# Tuning an antibody against an AsnC family protein

The target is an AsnC family protein from Pelagimonas varians, possibly a single domain of it. The site is a charged surface spanning two helices, nearby loops and the edge of a strand. The binder is an antibody Fv.

Target sequence: MTCLFVQIQCRPGTTYKVADEIALREFHSELYSTSGQYELLMKLYVPEDEDVGKYINAKLMDIDGIERTFTTLTFKAF

Starting design: VH: DVQLQESGPSLVKPSQTLSLTCSVTGDYVAGGRWSWIRKFPGNRLEYMGYVNNKDSTHYNPSLKSRISITRDTSKNQYYLDLNSVTTEDTATYYCANGLYEYWGQGTLVTVSA VL: DIVLTQSPATLSVTPGNSVSLSCRASQSVGSKLHWYQQKSHESPRLLIKFADTRMSGIPSRFSGSGSGTDFTLSINSVETEDFGMYFCQQLNRLPSTFGGGTKLEIK

Predicted starting complex, target first:
């Protein structure tokens, strides 16, 4: 499993709906509301034999309110 | 194209354990929340419980300690065990994901002597 | 547990007419309410998630509205394929609960 972080930018007024949908599907490890340019920060694990971008898109593509995402891969935990 | 399919016996005797399997294709059991729901005669739907991506569970208090939901991520399956069944447990049993977007076809389980 | 009361229990309609189905919660569920269609011998089909968001592949004649305790599923110009049972479900508190259903039948 590969650990990664996804920052999620939401259309105004949709952040809690987006968060609720992710929370119910529960494909994330952790989910936070954040200040700054993005509204949500999600930590998740992806199977090592998956295309990360395709996997993330499949999980998020039908969630109304998401405007953009920024995915950060990780290589090592300390 | 996520698909869920229930399997298990259609007839169970009172006091026995009802055991069902949900097989998932098109998604990973390891990476989501997975639920069991049943529909009684007379069209009443009841949420039974779920198992999540951290192997944690929630159970409807109406089922008390009779219910167990487990998973096997290597087989991409999750399971329902309902102990000490009575005729009141006769229902159609469904598996579904955490957002209830995808449901299995349902399996009728009759509890009869 | 949050009780969902659906009304009417049965709704008879001539195809082409429009209908509204009601779901009322015993306490606020915010927008965490789903609507399902279930035809005979089929599994439930999610129509509307989170009170007002139509699922992909659901015809535009279906719409949902409401928040808090009062929710409505509207079907404009009912078609023959729409007959069956309709259920609401709240996801605001565990255990999740369902309404008793509304049967939509041909007049």
């Amino acid at each position: 499993m590969t650990c990664l972080f996804v920052q999620i930018q939401c259309r105004p007024g949709t952040t809690y709906k987006v968060a609720d949908e992710i929370a119910l599907r529960e494909f994330h490890s952790e989910l936070y509301s954040t200040s700054g340019q993005y509204e949500l920060l999600m930590k998740l694990y992806v199977p090592e034999d998956e295309d990360v971008g395709k996997y993330i898109n499949a999980k998020l593509m039908d969630i109304d309110g998401i405007e953009r995402t920024f995915t950060t891969l990780t290589f090592k935990a300390f | 194209d996520v698909q869920l399919q229930e399997s298990g016996p259609s007839l169970v005797k009172p006091s026995q354990t009802l055991s069902l399997t949900c097989s998932v294709t098109g998604d990973y059991v390891a990476g989501g929340r997975w639920s069991w729901i049943r529909k009684f005669p007379g069209n009443r739907l009841e949420y039974m419980g779920y198992v999540n991506n951290k192997d944690s569970t929630h159970y409807n208090p109406s089922l008390k300690s009779r219910i167990s939901i487990t998973r096997d991520t290597s087989k991409n399956q999750y399971y329902l065990d309902l102990n000490s069944v009575t005729t009141e447990d006769t229902a159609t049993y469904y598996c579904a994901n955490g957002l209830y977007e995808y449901w299995g076809q349902g399996t009728l389980v009759t509890v009869s002597a | 547990d949050i009780v969902l009361t659906q009304s009417p229990a049965t709704l008879s309609v001539t195809p082409g007419n429009s209908v509204s189905l009601s779901c009322r919660a015993s306490q606020s569920v915010g927008s965490k309410l789903h609507w399902y269609q279930q035809k005979s011998h089929e599994s439930p089909r999610l129509l509307i998630k989170f009170a007002d968001t139509r699922m992909s592949g659901i015809p535009s004649r279906f719409s949902g509205s409401g928040s808090g305790t009062d929710f409505t599923l509207s079907i404009n110009s009912v078609e023959t394929e729409d007959f069956g049972m309709y259920f609401c479900q709240q996801l605001n508190r565990l255990p999740s609960t369902f309404g008793g259903g509304t049967k939509l039948e041909i007049k």

Heavy-chain residues carry the prefix H:, light-chain residues L:, and target residues none. Numbering runs sequentially along each chain rather than following an antibody scheme. Every structure and effect on binding here is computed, not measured.

At the start, the light chain faces the helix bearing K17, D20, E21 and L24, and CDR-H3 lies against the same helix near R25. CDR-H1 and CDR-H2 meet the stretch from R25 to S29, with CDR-H1 also reaching P47, E50, Y55 and K59. Each variant is built on and compared with the reference, the best design so far.

## H:G98S/H:L99Q/L:F50I

Is this variant predicted to be the better binder?

Prediction: No, far worse. In the reference, H:G98 grazes L24, H:L99 packs against E21, L24 and R25, and L:F50 covers D20, E21 and L24. The variant has no reliable pose. Making one hydrophobic contact polar and shrinking another plausibly weakens the cover over L24.

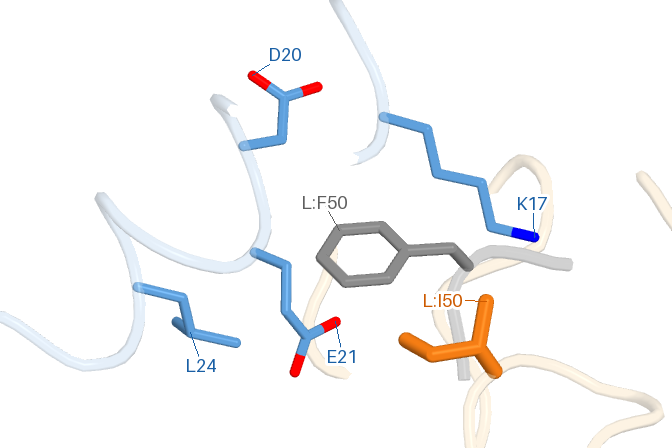
L:F50I beside K17, D20, E21 and L24, with the old side chain gray, the new one orange and target residues blue. These views use one predicted model apiece and draw its polar contacts as dashes; the text counts only contacts that most of the models share.

## H:Y28S/H:G98R/L:K32Y

Would these mutations be worth keeping?

Prediction: No, modelled binding declines sharply, and no dependable pose emerges. H:Y28 normally rests on P47, E50 and Y55 and hydrogen-bonds to E50, while L:K32 forms a salt bridge with D20. Serine lacks that reach, tyrosine lacks that charge, and arginine at H:98 may crowd L24.

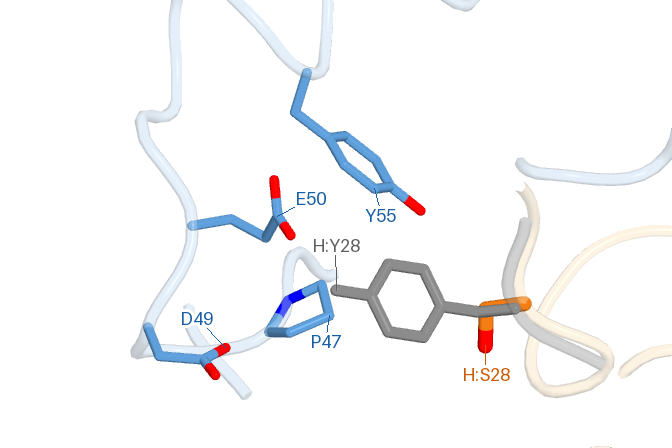
H:Y28S near P47, D49, E50 and Y55, with the variant overlaid on the reference pose.

## H:K54S/H:L99E

How does this pair change binding?

Prediction: It leaves binding about as is. H:E99 stops touching E21 but still packs against L24 and R25, and it gains a salt bridge to R25 as H:E101 loses its own. H:S54 gives up the contacts with S29, and L:K49 loses its hydrogen bond to the D62 backbone. Gains and losses may cancel, and the reference stays.

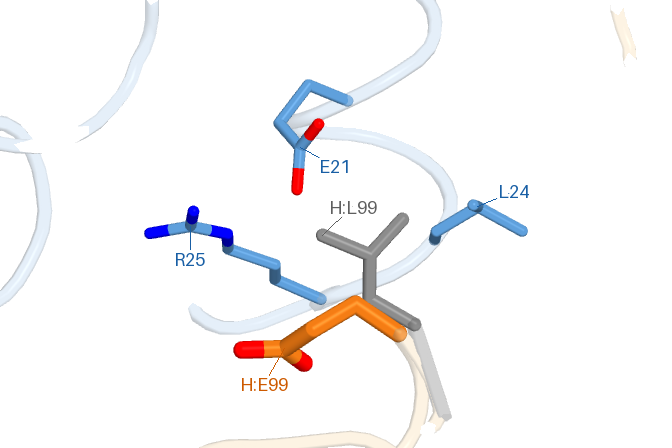
H:L99E beside E21, L24 and R25.

## H:N52K/H:L99Y/L:F50N

How does this variant bind compared with the reference?

Prediction: Much more weakly, with its placement uncertain. H:N52 hydrogen-bonds to E26 in the reference, and lysine may be too long for that spot despite its complementary charge. The other mutations put a bulky ring and a small polar group where leucine and phenylalanine cover L24.

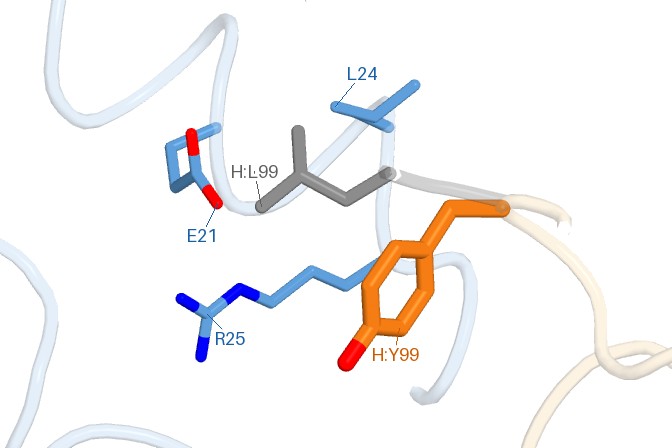
H:L99Y with E21, L24 and R25.

## H:N52R/H:K54T/L:F50R

Does this combination make a better predicted binder?

Prediction: No, a far worse one, lacking a trustworthy pose. Arginines near E26, D20 and E21 look attractive on paper, but they replace a compact hydrogen bond and an aromatic contact. Threonine also seems too short to reach the S29 backbone as H:K54 does.

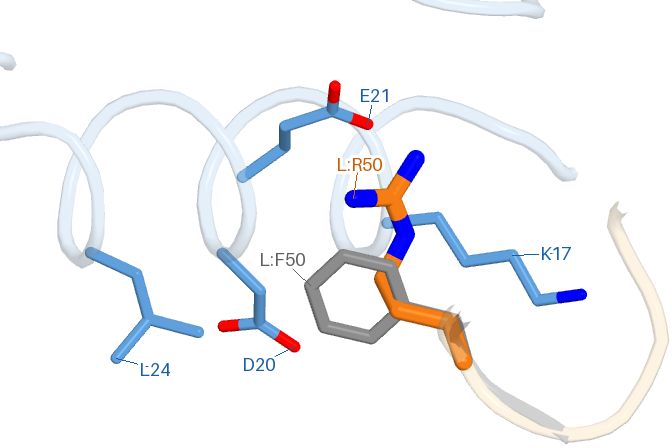
L:F50R near K17, D20, E21 and L24, with the variant superimposed on the reference pose.

## H:R33N/L:S31D/L:K49E

If adopted, would these changes help binding?

Prediction: No, computed binding falls steeply and the pose is unresolved. In the reference, H:R33 pairs with E26 and bonds backbone to backbone with R25, while L:K49 pairs with E21. L:S31 makes no steady contact. Removing two positive charges and adding two negative ones probably suits this acid-rich surface poorly.

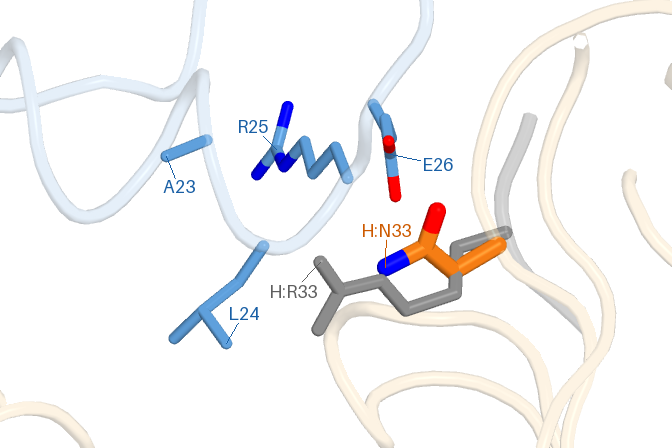
H:R33N near A23, L24, R25 and E26, with the variant placed on the reference pose.

## H:Y28S/H:E101L/L:L94Y

What do these mutations do to binding?

Prediction: They erode it severely, leaving no credible pose. H:E101L removes a salt bridge to R25, though also like-charge encounters with E21 and D62. L:L94 has no steady contact to lose. H:Y28S now appears in two large drops, which casts suspicion on it without isolating it.

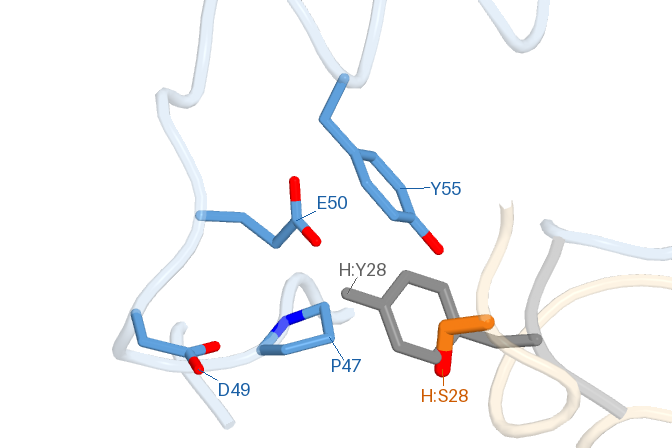
H:Y28S with P47, D49, E50 and Y55.

## H:G31L/H:D55G

How does this pair compare with the reference?

Prediction: It binds more tightly and becomes the reference. H:G31 only brushes E26, F27 and K59, whereas leucine packs against M1 and P47. H:55 makes no steady contact either way, and H:K54 loses its packing against S29. The new hydrophobic contact may help, but so might removing an acid or freeing the CDR-H2 backbone.

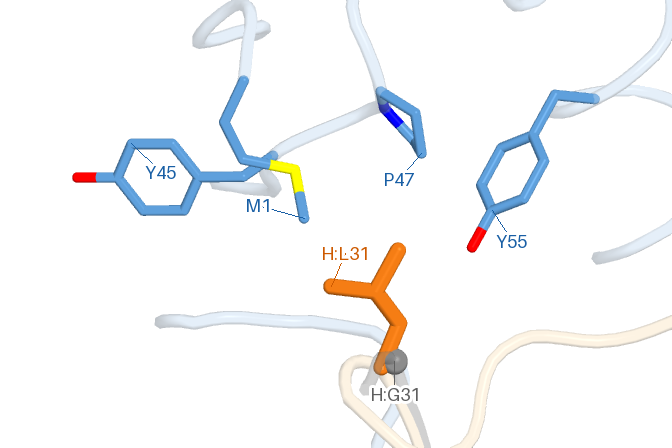
H:G31L among M1, Y45, P47 and Y55.

## H:G32R/L:T53S

Is this variant expected to bind better?

Prediction: No, far worse, and it cannot be placed with confidence. H:G32 lies lightly against R25, E26 and F27, where arginine may find little room and an unwelcome positive neighbor. L:T53 hydrogen-bonds to K17. Serine keeps a hydroxyl, making H:G32R the likelier culprit.

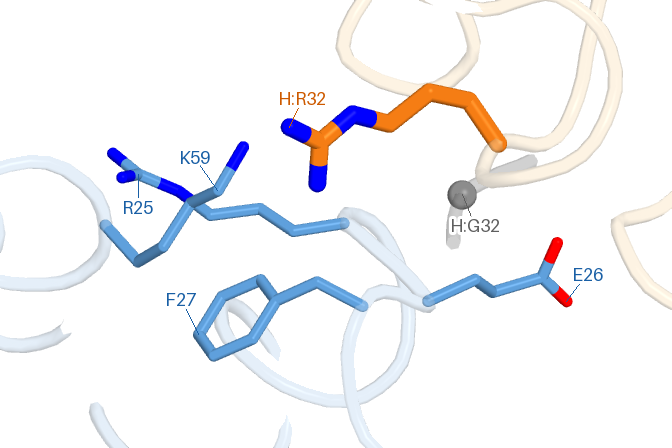
H:G32R beside R25, E26, F27 and K59.

## H:G98H/H:L99Q/L:F50R

Would this trio be worth adopting?

Prediction: No, modelled binding drops heavily. H:H98 and H:Q99 pack against R25, and L:R50 bridges to E21 but sits close to R25's like charge. None of the three positions still touches L24. R25 also loses its backbone bond to H:R33 and its salt bridge to H:E101. New contacts, including H:L31 with Y55, apparently cannot compensate.

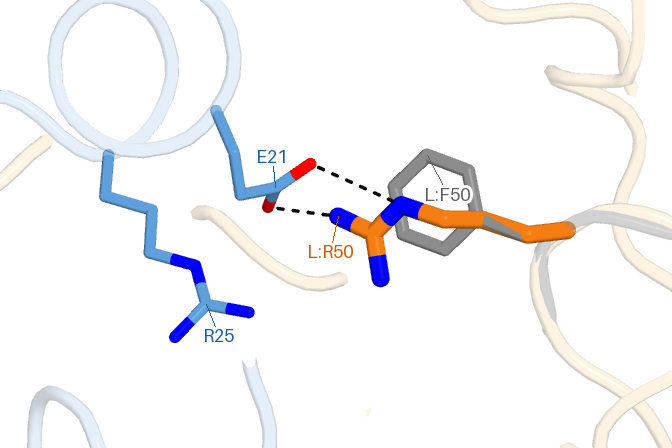
L:F50R with E21 and R25, the earlier binder overlaid on the new pose.

## H:D27G/H:L31F/H:L99Y

What effect does this set have on binding?

Prediction: It erodes binding greatly. H:F31 adds Y45 to the M1 and P47 contacts, but H:D27G removes the salt bridge to K59. H:Y99 keeps R25 while losing E21 and L24, and the H:E101 bridge to R25 disappears. Extra aromatic bulk seems a poor trade for these losses.

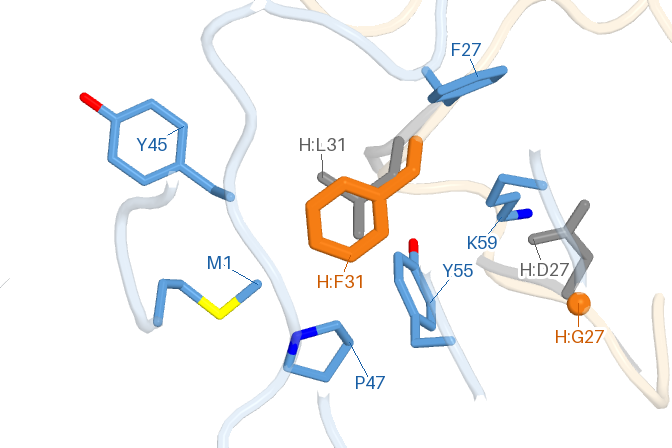
H:L31F and H:D27G near M1, F27, Y45, P47, Y55 and K59.

## H:K54R/H:L99I/L:R93K

How tightly does this variant bind relative to the reference?

Prediction: Much more tightly, and it takes over as the reference. H:R54 hydrogen-bonds to the S29 backbone, which the lysine by now only skims. H:I99 keeps L24 and R25 but releases E21, and H:E101 loses its bridge to R25. L:93 remains without steady contact. The restored hydrogen bond and isoleucine's branched shape may both contribute.

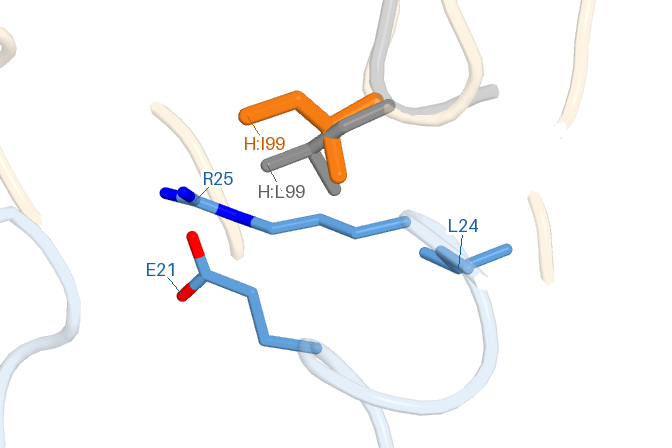
H:L99I against E21, L24 and R25.

## H:A30E/H:I99L/L:M55L

Is this one predicted to be the stronger binder?

Prediction: No, it is worse. Leucine at H:99 regains E21, and H:E101 recovers its R25 bridge while also coming close to E21's like charge. H:E30 gains packing against M1, and L:55 makes no steady contact before or after. The result fits a preference for isoleucine, though the added acid could also be responsible.

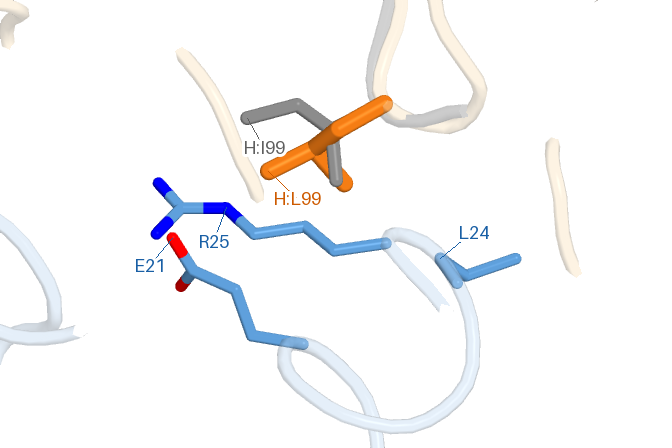
H:I99L beside E21, L24 and R25.

## L:K32A/L:F50H/L:T53Y

Would these light-chain mutations be worth keeping?

Prediction: No, expected binding declines sharply. L:A32 loses the D20 salt bridge. L:H50 touches K17 and hydrogen-bonds to E21 but abandons D20 and L24, while L:Y53 trades the K17 hydrogen bond for packing against D64. Together they likely loosen the hold on the helix.

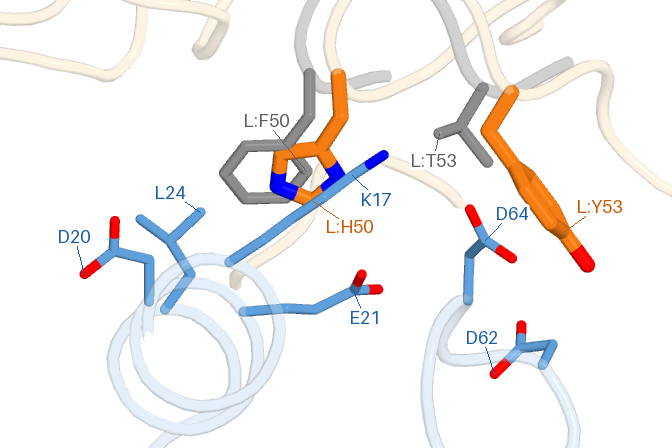
L:F50H and L:T53Y near K17, D20, E21, L24, D62 and D64.

## H:L31A/H:E101Q/L:M55L

How do these mutations alter binding?

Prediction: They boost it, giving a new reference. H:A31 gives up M1 and P47 and only brushes E26, F27, Y55 and K59, so leucine's packing appears dispensable. H:Q101 lightly touches R25 and no longer sets a negative charge beside D62, a plausible source of the gain. L:L55 again has no steady contact.

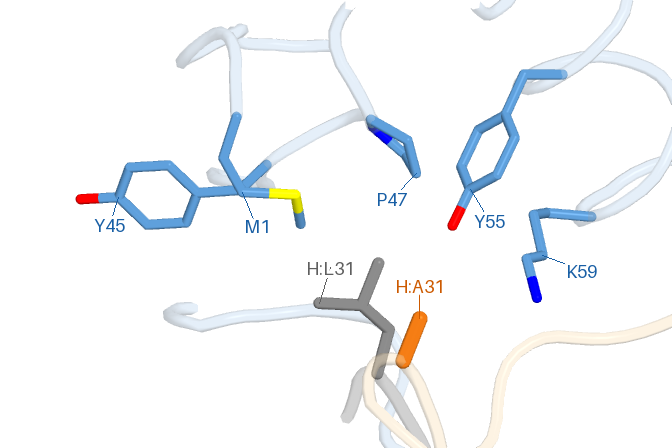
H:L31A among M1, Y45, P47, Y55 and K59.

## The best design

That last variant is the best overall, with a confidently modelled interface and far better predicted binding than the start. It carries H:G31A/H:K54R/H:D55G/H:L99I/H:E101Q/L:M55L/L:R93K.

Final design: VH: DVQLQESGPSLVKPSQTLSLTCSVTGDYVAAGRWSWIRKFPGNRLEYMGYVNNRGSTHYNPSLKSRISITRDTSKNQYYLDLNSVTTEDTATYYCANGIYQYWGQGTLVTVSA VL: DIVLTQSPATLSVTPGNSVSLSCRASQSVGSKLHWYQQKSHESPRLLIKFADTRLSGIPSRFSGSGSGTDFTLSINSVETEDFGMYFCQQLNKLPSTFGGGTKLEIK

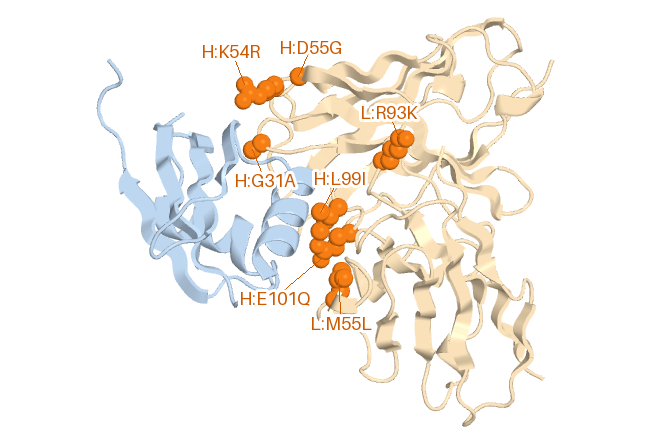
The final complex, with the target pale blue, the binder pale orange and side chains that differ from the start as orange spheres.

## What this target wants

Because mutations always come in groups, single-position preferences are inferences. The predictions favor hydrophobic cover over L24 from L:F50, L:L91 and a medium-sized aliphatic residue at H:99, preferably isoleucine. Glutamate at H:99 is tolerated in one pairing, perhaps because it keeps L24 and bridges to R25. Every variant with glutamine or tyrosine there, or without L:F50, is predicted to bind far worse.

Around that core, the predictions favor matched charges: L:K32 with D20, L:K49 with E21, H:R33 with E26, L:D52 with K17 and H:D27 with K59. They also favor the aromatic H:Y28 against P47, E50 and Y55, compact hydrogen-bonding residues at H:N52, H:N53 and L:T53, and a long arginine at H:54 reaching the S29 backbone. Alanine suffices at H:31, and neutral glutamine appears to suit H:101, near the acidic D62.

The changes to avoid, by these predictions, are enlarging H:G32 or H:G98, stripping the basic residues that face the target's acids, and trading L24 packing for a new polar contact.